# Nanobody mutations at the surface of a RelE/StbE family toxin

The target is an addiction module toxin of the RelE/StbE family from Pseudomonadota. Its site is mostly helical, with a hydrophobic patch bordered by charged residues.

Target sequence: MELVWTPRARRAREEAIDYIAQDNPVAALGQLDEIERQTDMLIQHPEMGRPGRVEGTRELVISRTPFIVVYRLRPRARRIELIRFLHGAQQWPKT

Starting nanobody: QVQLQESGGGLVQPGGSLRLSCAASGTISGILFMGWYRQAPGKERELVASIHRTGTTIYAESVEGRFTISRDNVKNTLYLQMNSLKPEDTAMYYCRDYDDFSWGQGTQVTVSS

Structure prediction before any mutation:
């Protein structure tokens, strides 16, 4: 099972981390470590996230960070796609 | 995806110096964090130093004042200058790109008399 960050999700993650790092590089690095550790768990536990607010997606709340990763499973391709990276208060999808 | 290749490890006497290099296969100027980790036999991999793209550095307490991390965005290379080496610095040293969550293959540093 392969874990893939889509360009949109990767950019959102990088922007969020860069924002934190401008004032607190240590905290930014700590949050990157949590994001990696917890998203890597999806490789062995692809259904550990909750059912997502968009059909066909799931959501992983990244503990000890304010972030949520939206992902979808592609079992025939043996892939997990991380498609959005959100602050927990962020509205998505926009209605 | 950026590929990382470490070099510069070796055998050195206590008090000696080494400079590790991590050559990247692509441009590193946009990478937010890069760093060095080490793993001694029977221990967990631990942070040694990291550097933010603005130049801010973070060091493990055990190496602060002895090691210096730097990055060269022209050569696309990360460095670790290691001075006043001690036997407890003996480990496999790994380069890391935090944006891609990728690791190099490692370079061995052995500090022994």
């Amino acid at each position: 099972m392969e874990l893939v960050w889509t360009p949109r999700a990767r950019r959102a993650r990088e922007e969020a981390i860069d924002y934190i790092a401008q004032d607190n590089p240590v905290a930014a690095l700590g949050q990157l470590d949590e994001i990696e550790r917890q998203t890597d768990m999806l490789i062995q536990h692809p259904e550990m996230g909750r059912p997502g607010r968009v059909e066909g997606t799931r959501e992983l709340v990244i503990s000890r960070t304010p972030f949520i990763v939206v992902y979808r499973l592609r079992p025939r391709a043996r892939r997990i796609e991380l498609i959005r990276f959100l602050h927990g208060a962020q509205q998505w999808p926009k209605t | 995806q950026v590929q990382l290749q470490e070099s510069g490890g070796g055998l050195v006497q206590p008090g000696g110096s080494l400079r590790l290099s991590c050559a990247a296969s692509g441009t590193i100027s946009g990478i937010l964090f890069m760093g060095w980790y080490r793993q001694a036999p029977g221990k967990e991999r631990e942070l040694v130093a990291s550097i933010h793209r603005t130049g801010t550095t973070i060091y493990a307490e055990s190496v602060e004042g002895r090691f210096t991390i730097s990055r060269d965005n022209v050569k696309n290379t990360l460095y670790l200058q290691m001075n006043s080496l001690k036997p407890e610095d003996t480990a496999m040293y790994y380069c890391r790109d935090y944006d891609d969550f990728s690791w190099g293959q490692g370079t061995q540093v052995t500090v022994s008399s």

Numbering is sequential along each chain, without an antibody numbering scheme. All structures and outcomes come from computational prediction, and real binding may differ. Each variant is compared with the parent sequence, the best design up to that point, and mutated positions always belong to the nanobody.

## CDR3 and the surface around target R13 and E36

With F to V at position 101, predicted binding is weaker. The phenylalanine rests against target W5, R13, L32 and E36, whereas valine only grazes E36. It is probably too short to fill this space.

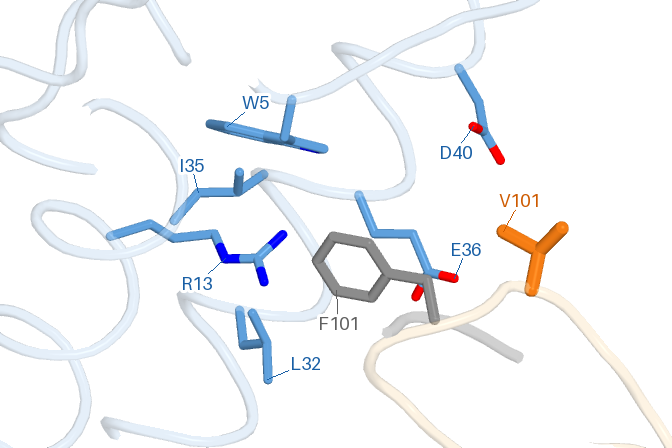
F to V at position 101 near target W5, R13, L32 and E36, with the old side chain gray, the new one orange and target residues blue. Throughout, dashed lines are the polar contacts of just the one model drawn; the text counts only contacts that most of the models share.

A variant combining R to S at position 53, D to G at position 99 and F to I at position 101 is a poorer predicted binder. Serine gives up the salt bridge to target D18, and isoleucine misses target W5 and L32. Glycine preserves the backbone hydrogen bond to target R13. Either loss could contribute.

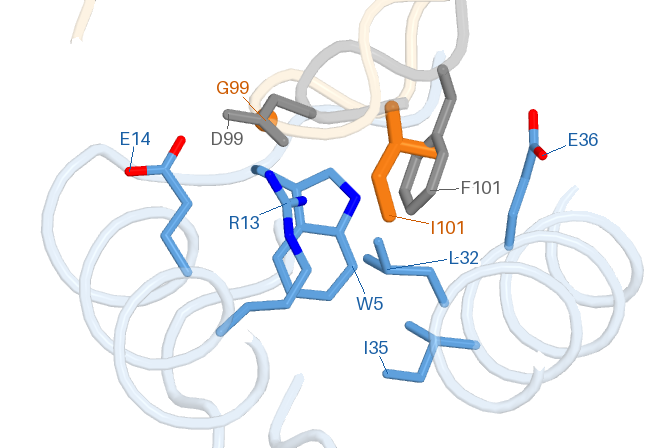
F to I at position 101 and D to G at position 99, with target W5, R13, E14 and E36.

Changing F to W at position 101 leaves predicted binding about the same. Tryptophan keeps the phenylalanine's contacts and adds target I35, so a larger ring seems to fit without benefit. The parent sequence retains F101.

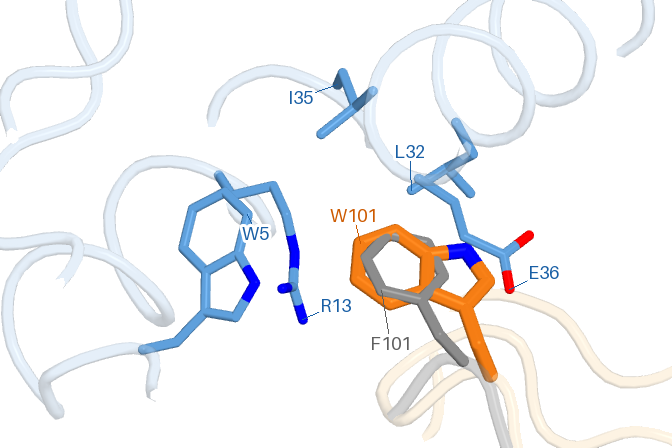
F to W at position 101, with target W5, R13, L32, I35 and E36.

Together, R to F at position 53, Y to L at position 98 and F to Y at position 101 come out behind in the prediction. The bridge to target D18 disappears, and L98 only brushes target L29 and L32, where tyrosine packed. Y101 gains a hydrogen bond to the backbone of target L32 but loses W5. The separate effects are unresolved.

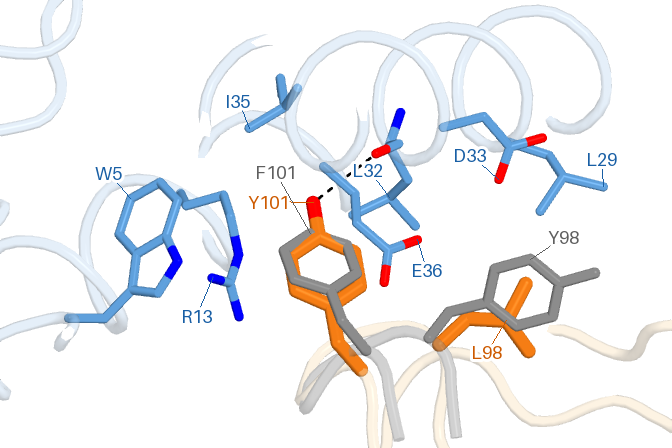
F to Y at position 101 and Y to L at position 98, with target W5, R13, L29 and L32.

Predicted binding is stronger with R to K at position 96, and this variant becomes the parent sequence. Arginine pairs with target D33 and E36, lysine with E36 alone. The contacts do not explain the gain.

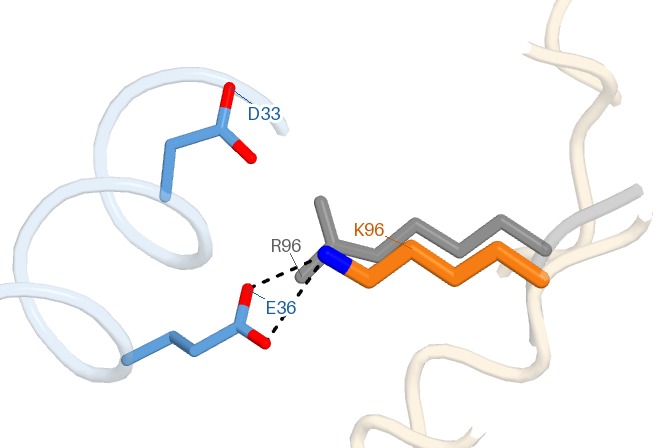
R to K at position 96, with target D33 and E36.

The combination of R to I at position 53, Y to L at position 98 and D to E at position 100 weakens predicted binding. Isoleucine forfeits the bridge to target D18, although L98 still packs against target L29 and L32. E100 keeps the aspartate's bridge to target R10 but lies near target E14, where like charges may repel.

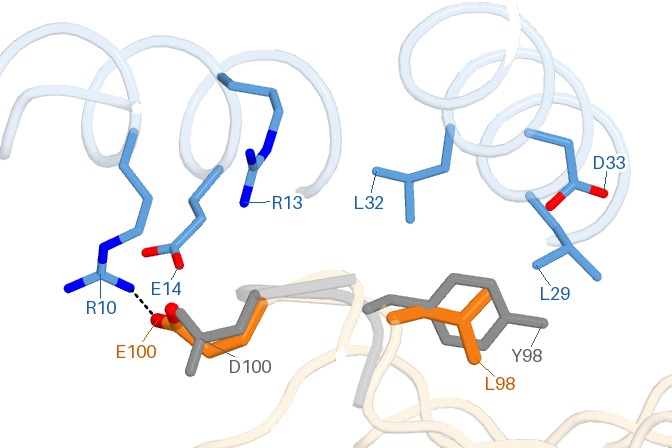
Y to L at position 98 and D to E at position 100, with target R10, E14, L29 and L32.

## CDR1, CDR2 and their neighbors along the helices

A variant with L to F at position 32, F to A at position 33 and H to F at position 52 comes out ahead in the prediction and is carried forward. Alanine vacates the patch formed by target A21, P25, A28, L29 and L32. F52 takes over most of it and reaches target I17, giving up the histidine's hydrogen bond to D18. F32 adds target E14 and L32 to the leucine's contacts. The new rings appear to share the hydrophobic surface, though this variant cannot apportion the credit.

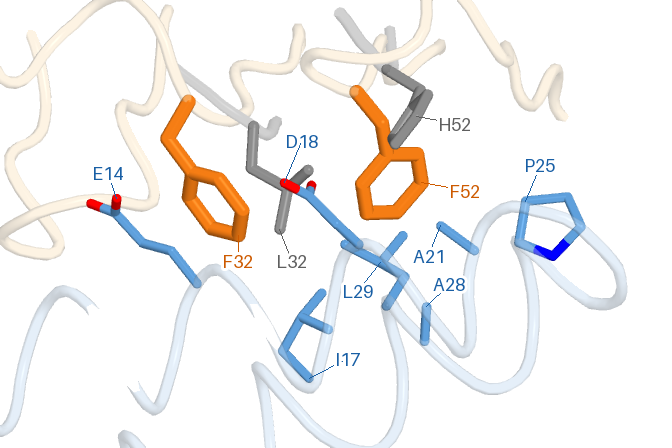
H to F at position 52 and L to F at position 32, with target E14, I17, A21, P25 and L29.

S to Y at position 50, I to V at position 58 and D to I at position 99 together make a poorer predicted binder. Tyrosine packs against target L29, which serine hardly reaches, but the shorter V58 loses target V26 and L29. I99 cannot form the aspartate's salt bridges to target R10 and R13. Nanobody F32 also loses its packing on target E14, I17 and D18.

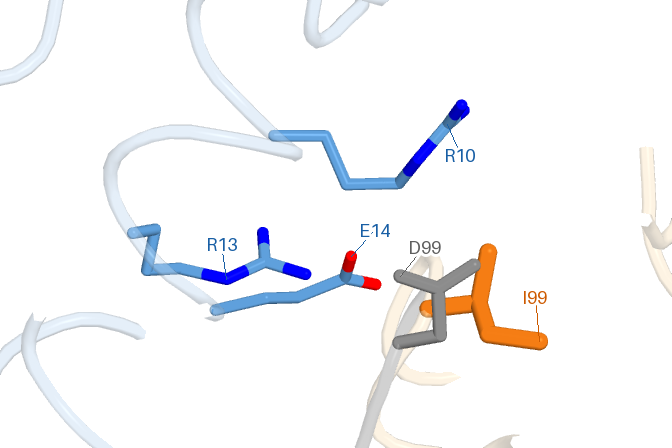
D to I at position 99, with target R10, R13 and E14.

With S to A at position 29, T to A at position 56 and D to I at position 99, predicted binding is stronger, giving a new parent sequence. Position 29 loses only a glancing contact with target R10, and A56 stays against target P25. I99 sheds the salt bridges but keeps the backbone hydrogen bond to target R13. Removing a negative charge beside target E14 may help, although this mutation is not isolated. Its presence here suggests that the preceding variant suffers from its other mutations.

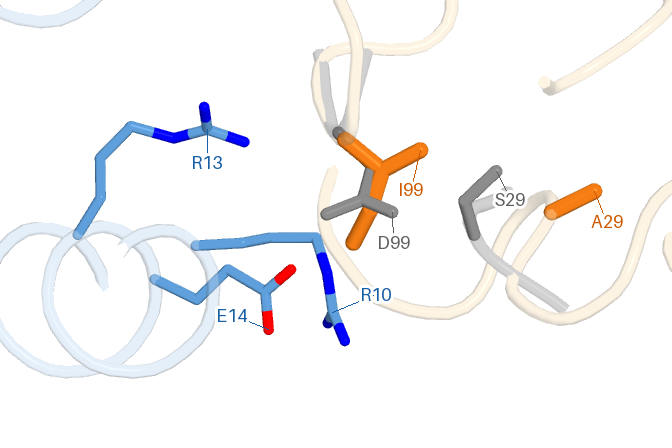
D to I at position 99 and S to A at position 29, with target R10, R13 and E14.

Reverting F to L at position 32 weakens predicted binding. Both side chains touch target E14, I17 and L32, but nanobody F52 now loses target I17 and nanobody T54 loses target D18. The ring may help hold CDR2 in place.

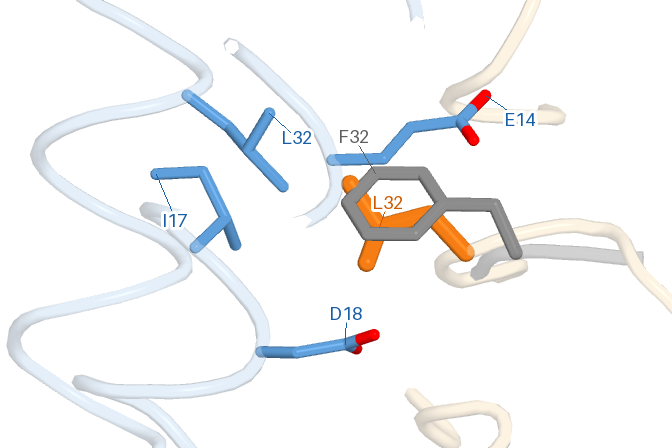
F to L at position 32, with target E14, I17, D18 and L32.

The variant carrying F to I at position 32, I to P at position 99 and D to G at position 100 falls far behind in the prediction. I32 keeps the ring's partners, and G100 gains a backbone hydrogen bond to target E36. However, positions 98 and 99 both lose their backbone hydrogen bonds to target R13, and nanobody F101 leaves target R13 and L32. Proline's rigidity and glycine's flexibility may reshape CDR3.

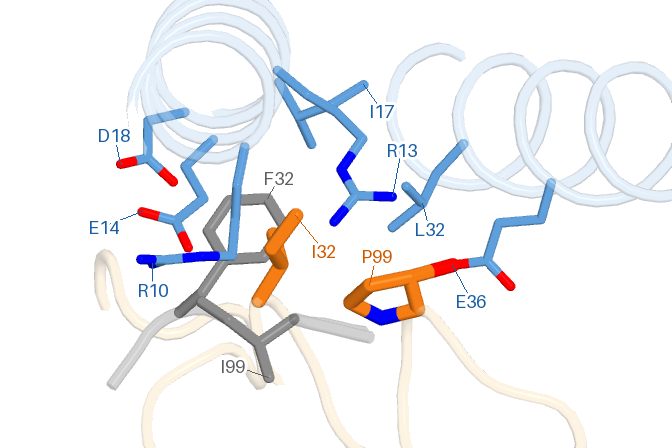
F to I at position 32 and I to P at position 99, with target R13, E14, I17 and E36.

F to R at position 52 yields a poorer predicted binder. Arginine forms salt bridges to target E14 and D18 but abandons I17, A21, P25, A28 and L29, while nanobody R53 loses its own bridge to E14. The new charge pairs apparently cannot replace the hydrophobic packing.

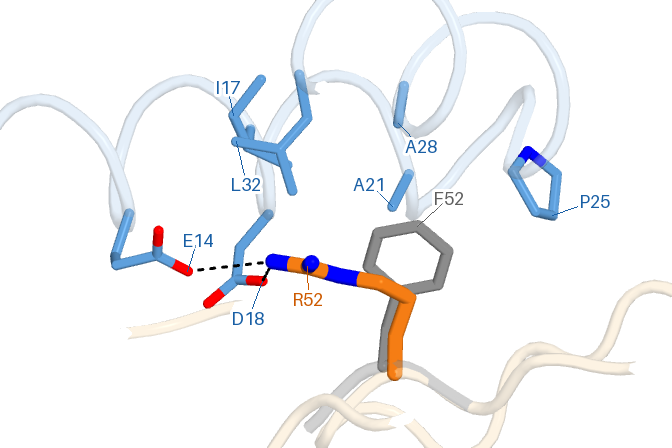
F to R at position 52, with target E14, I17, D18, A21 and P25.

## The central leucines and the polar rim of the site

Predicted binding is weaker with F to L at position 32, K to R at position 96 and I to T at position 99. Arginine keeps the bridge to target E36, and threonine adds a hydrogen bond to target E14. As with the leucine alone, CDR2 loses packing against target I17 and D18, so that mutation may account for some of the decline.

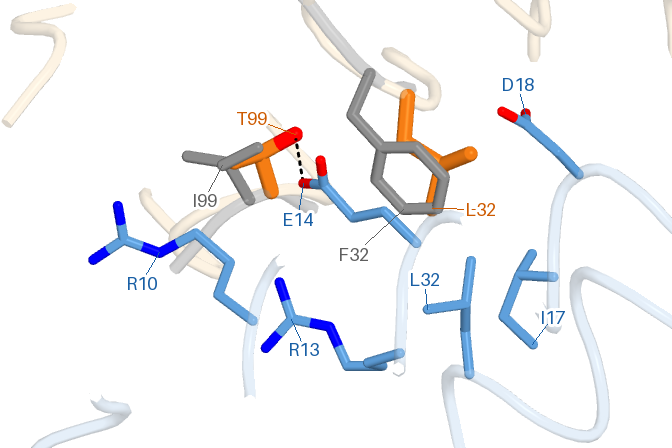
F to L at position 32 and I to T at position 99, with target R13, E14, I17 and D18.

Changing Y to V at position 98 makes predicted binding much weaker. Valine still touches target L29 and L32, but the backbone hydrogen bond to target R13 is gone, and nanobody F32 loses target I17 and L32. The tyrosine probably supports the surrounding loops as well as covering the leucines.

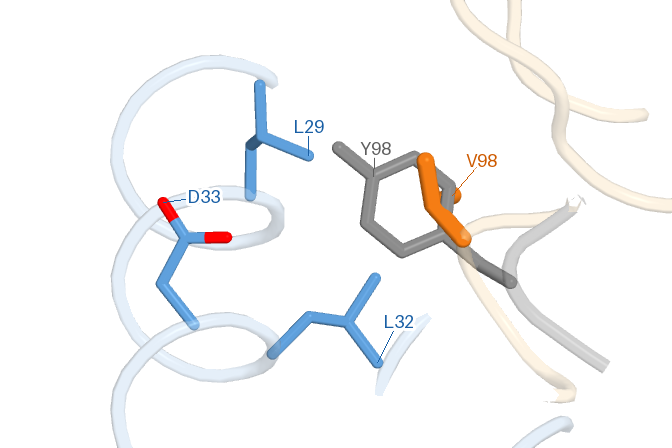
Y to V at position 98, with target L29, L32 and D33.

F to L at position 32, I to Y at position 58 and F to L at position 101 produce a far poorer predicted binder. Position 32 no longer holds any steady contact, Y58 misses target L29, and nanobody F52 loses target I17 and A28. L101 retains the phenylalanine's partners, which suggests that the trouble lies mainly in CDR1 and CDR2.

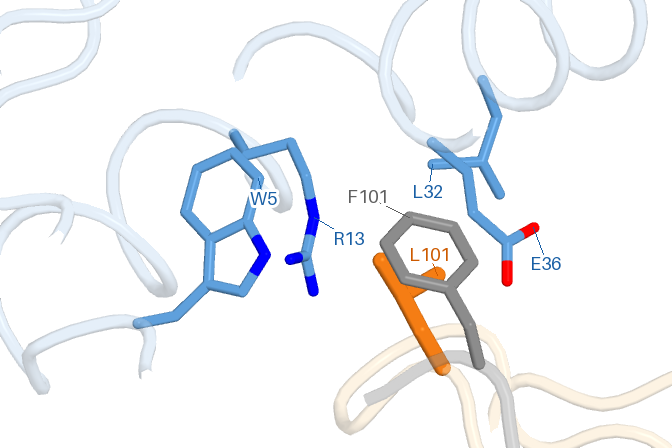
F to L at position 101, with target W5, R13, L32 and E36.

A variant with I to Q at position 28, T to S at position 54 and K to N at position 96 comes out far behind in the prediction. Glutamine loses the packing on target R10, serine leaves target D18 and merely skims A21 and Q22, and neutral asparagine gives up the bridge to target E36. Any of these losses may matter.

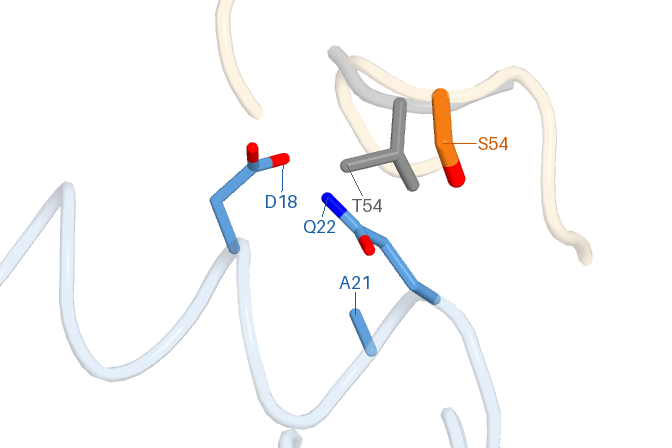
T to S at position 54, with target D18, A21 and Q22.

Combining R to N at position 53, Y to S at position 98 and F to R at position 101 greatly weakens predicted binding. Asparagine loses the bridges to target E14 and D18, and serine loses target L29 and the backbone bond to R13. R101 pairs with target D40 but leaves R13 and L32, which seems a poor exchange for the ring's packing.

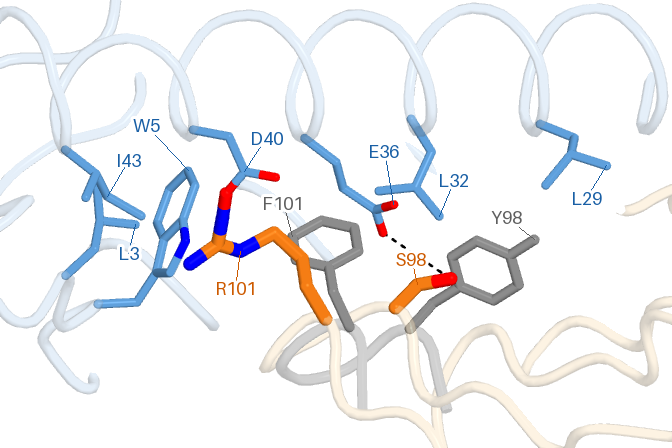
F to R at position 101 and Y to S at position 98, with target W5, L29, L32, E36 and D40.

## The interface as a whole

The best design carries A29, F32, A33, F52, A56, K96 and I99. It is a far better predicted binder than the starting nanobody, and its interface is modelled with confidence.

Final sequence: QVQLQESGGGLVQPGGSLRLSCAASGTIAGIFAMGWYRQAPGKERELVASIFRTGATIYAESVEGRFTISRDNVKNTLYLQMNSLKPEDTAMYYCKDYIDFSWGQGTQVTVSS

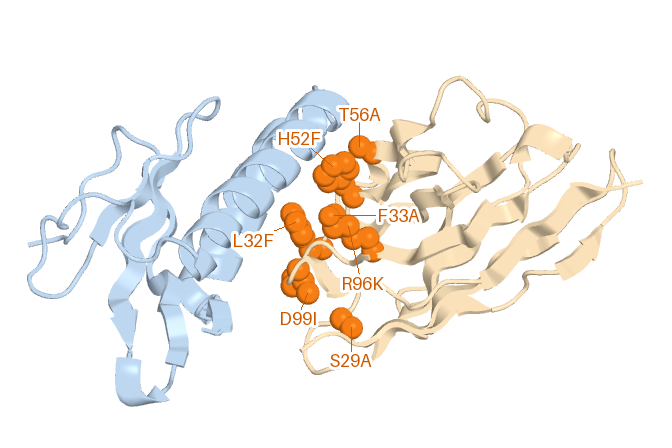
The final complex, with the target pale blue, the nanobody pale orange and side chains that differ from the start as orange spheres.

The predictions favor aromatic rings over the target's hydrophobic surface. Nanobody F52 covers the patch from target I17 to L29, F32 lies against target I17 and L32, and Y98 covers target L29 and L32. Position 101 suits phenylalanine, with tryptophan comparable in the starting design, while I58 extends the packing to target P25, V26 and L29.

At the rim, the predictions favor positive charges, with nanobody R53 facing target E14 and D18 and K96 facing target E36. The evidence for R53 comes only from combined mutations. Position 99 does not need a negative charge, and the best design keeps backbone hydrogen bonds from positions 98 and 99 to target R13.

The changes to avoid are smaller aliphatic side chains in place of the rings at positions 32, 98 and 101, arginine at position 52 in place of hydrophobic packing, and probably CDR3 mutations that pull the backbone away from target R13.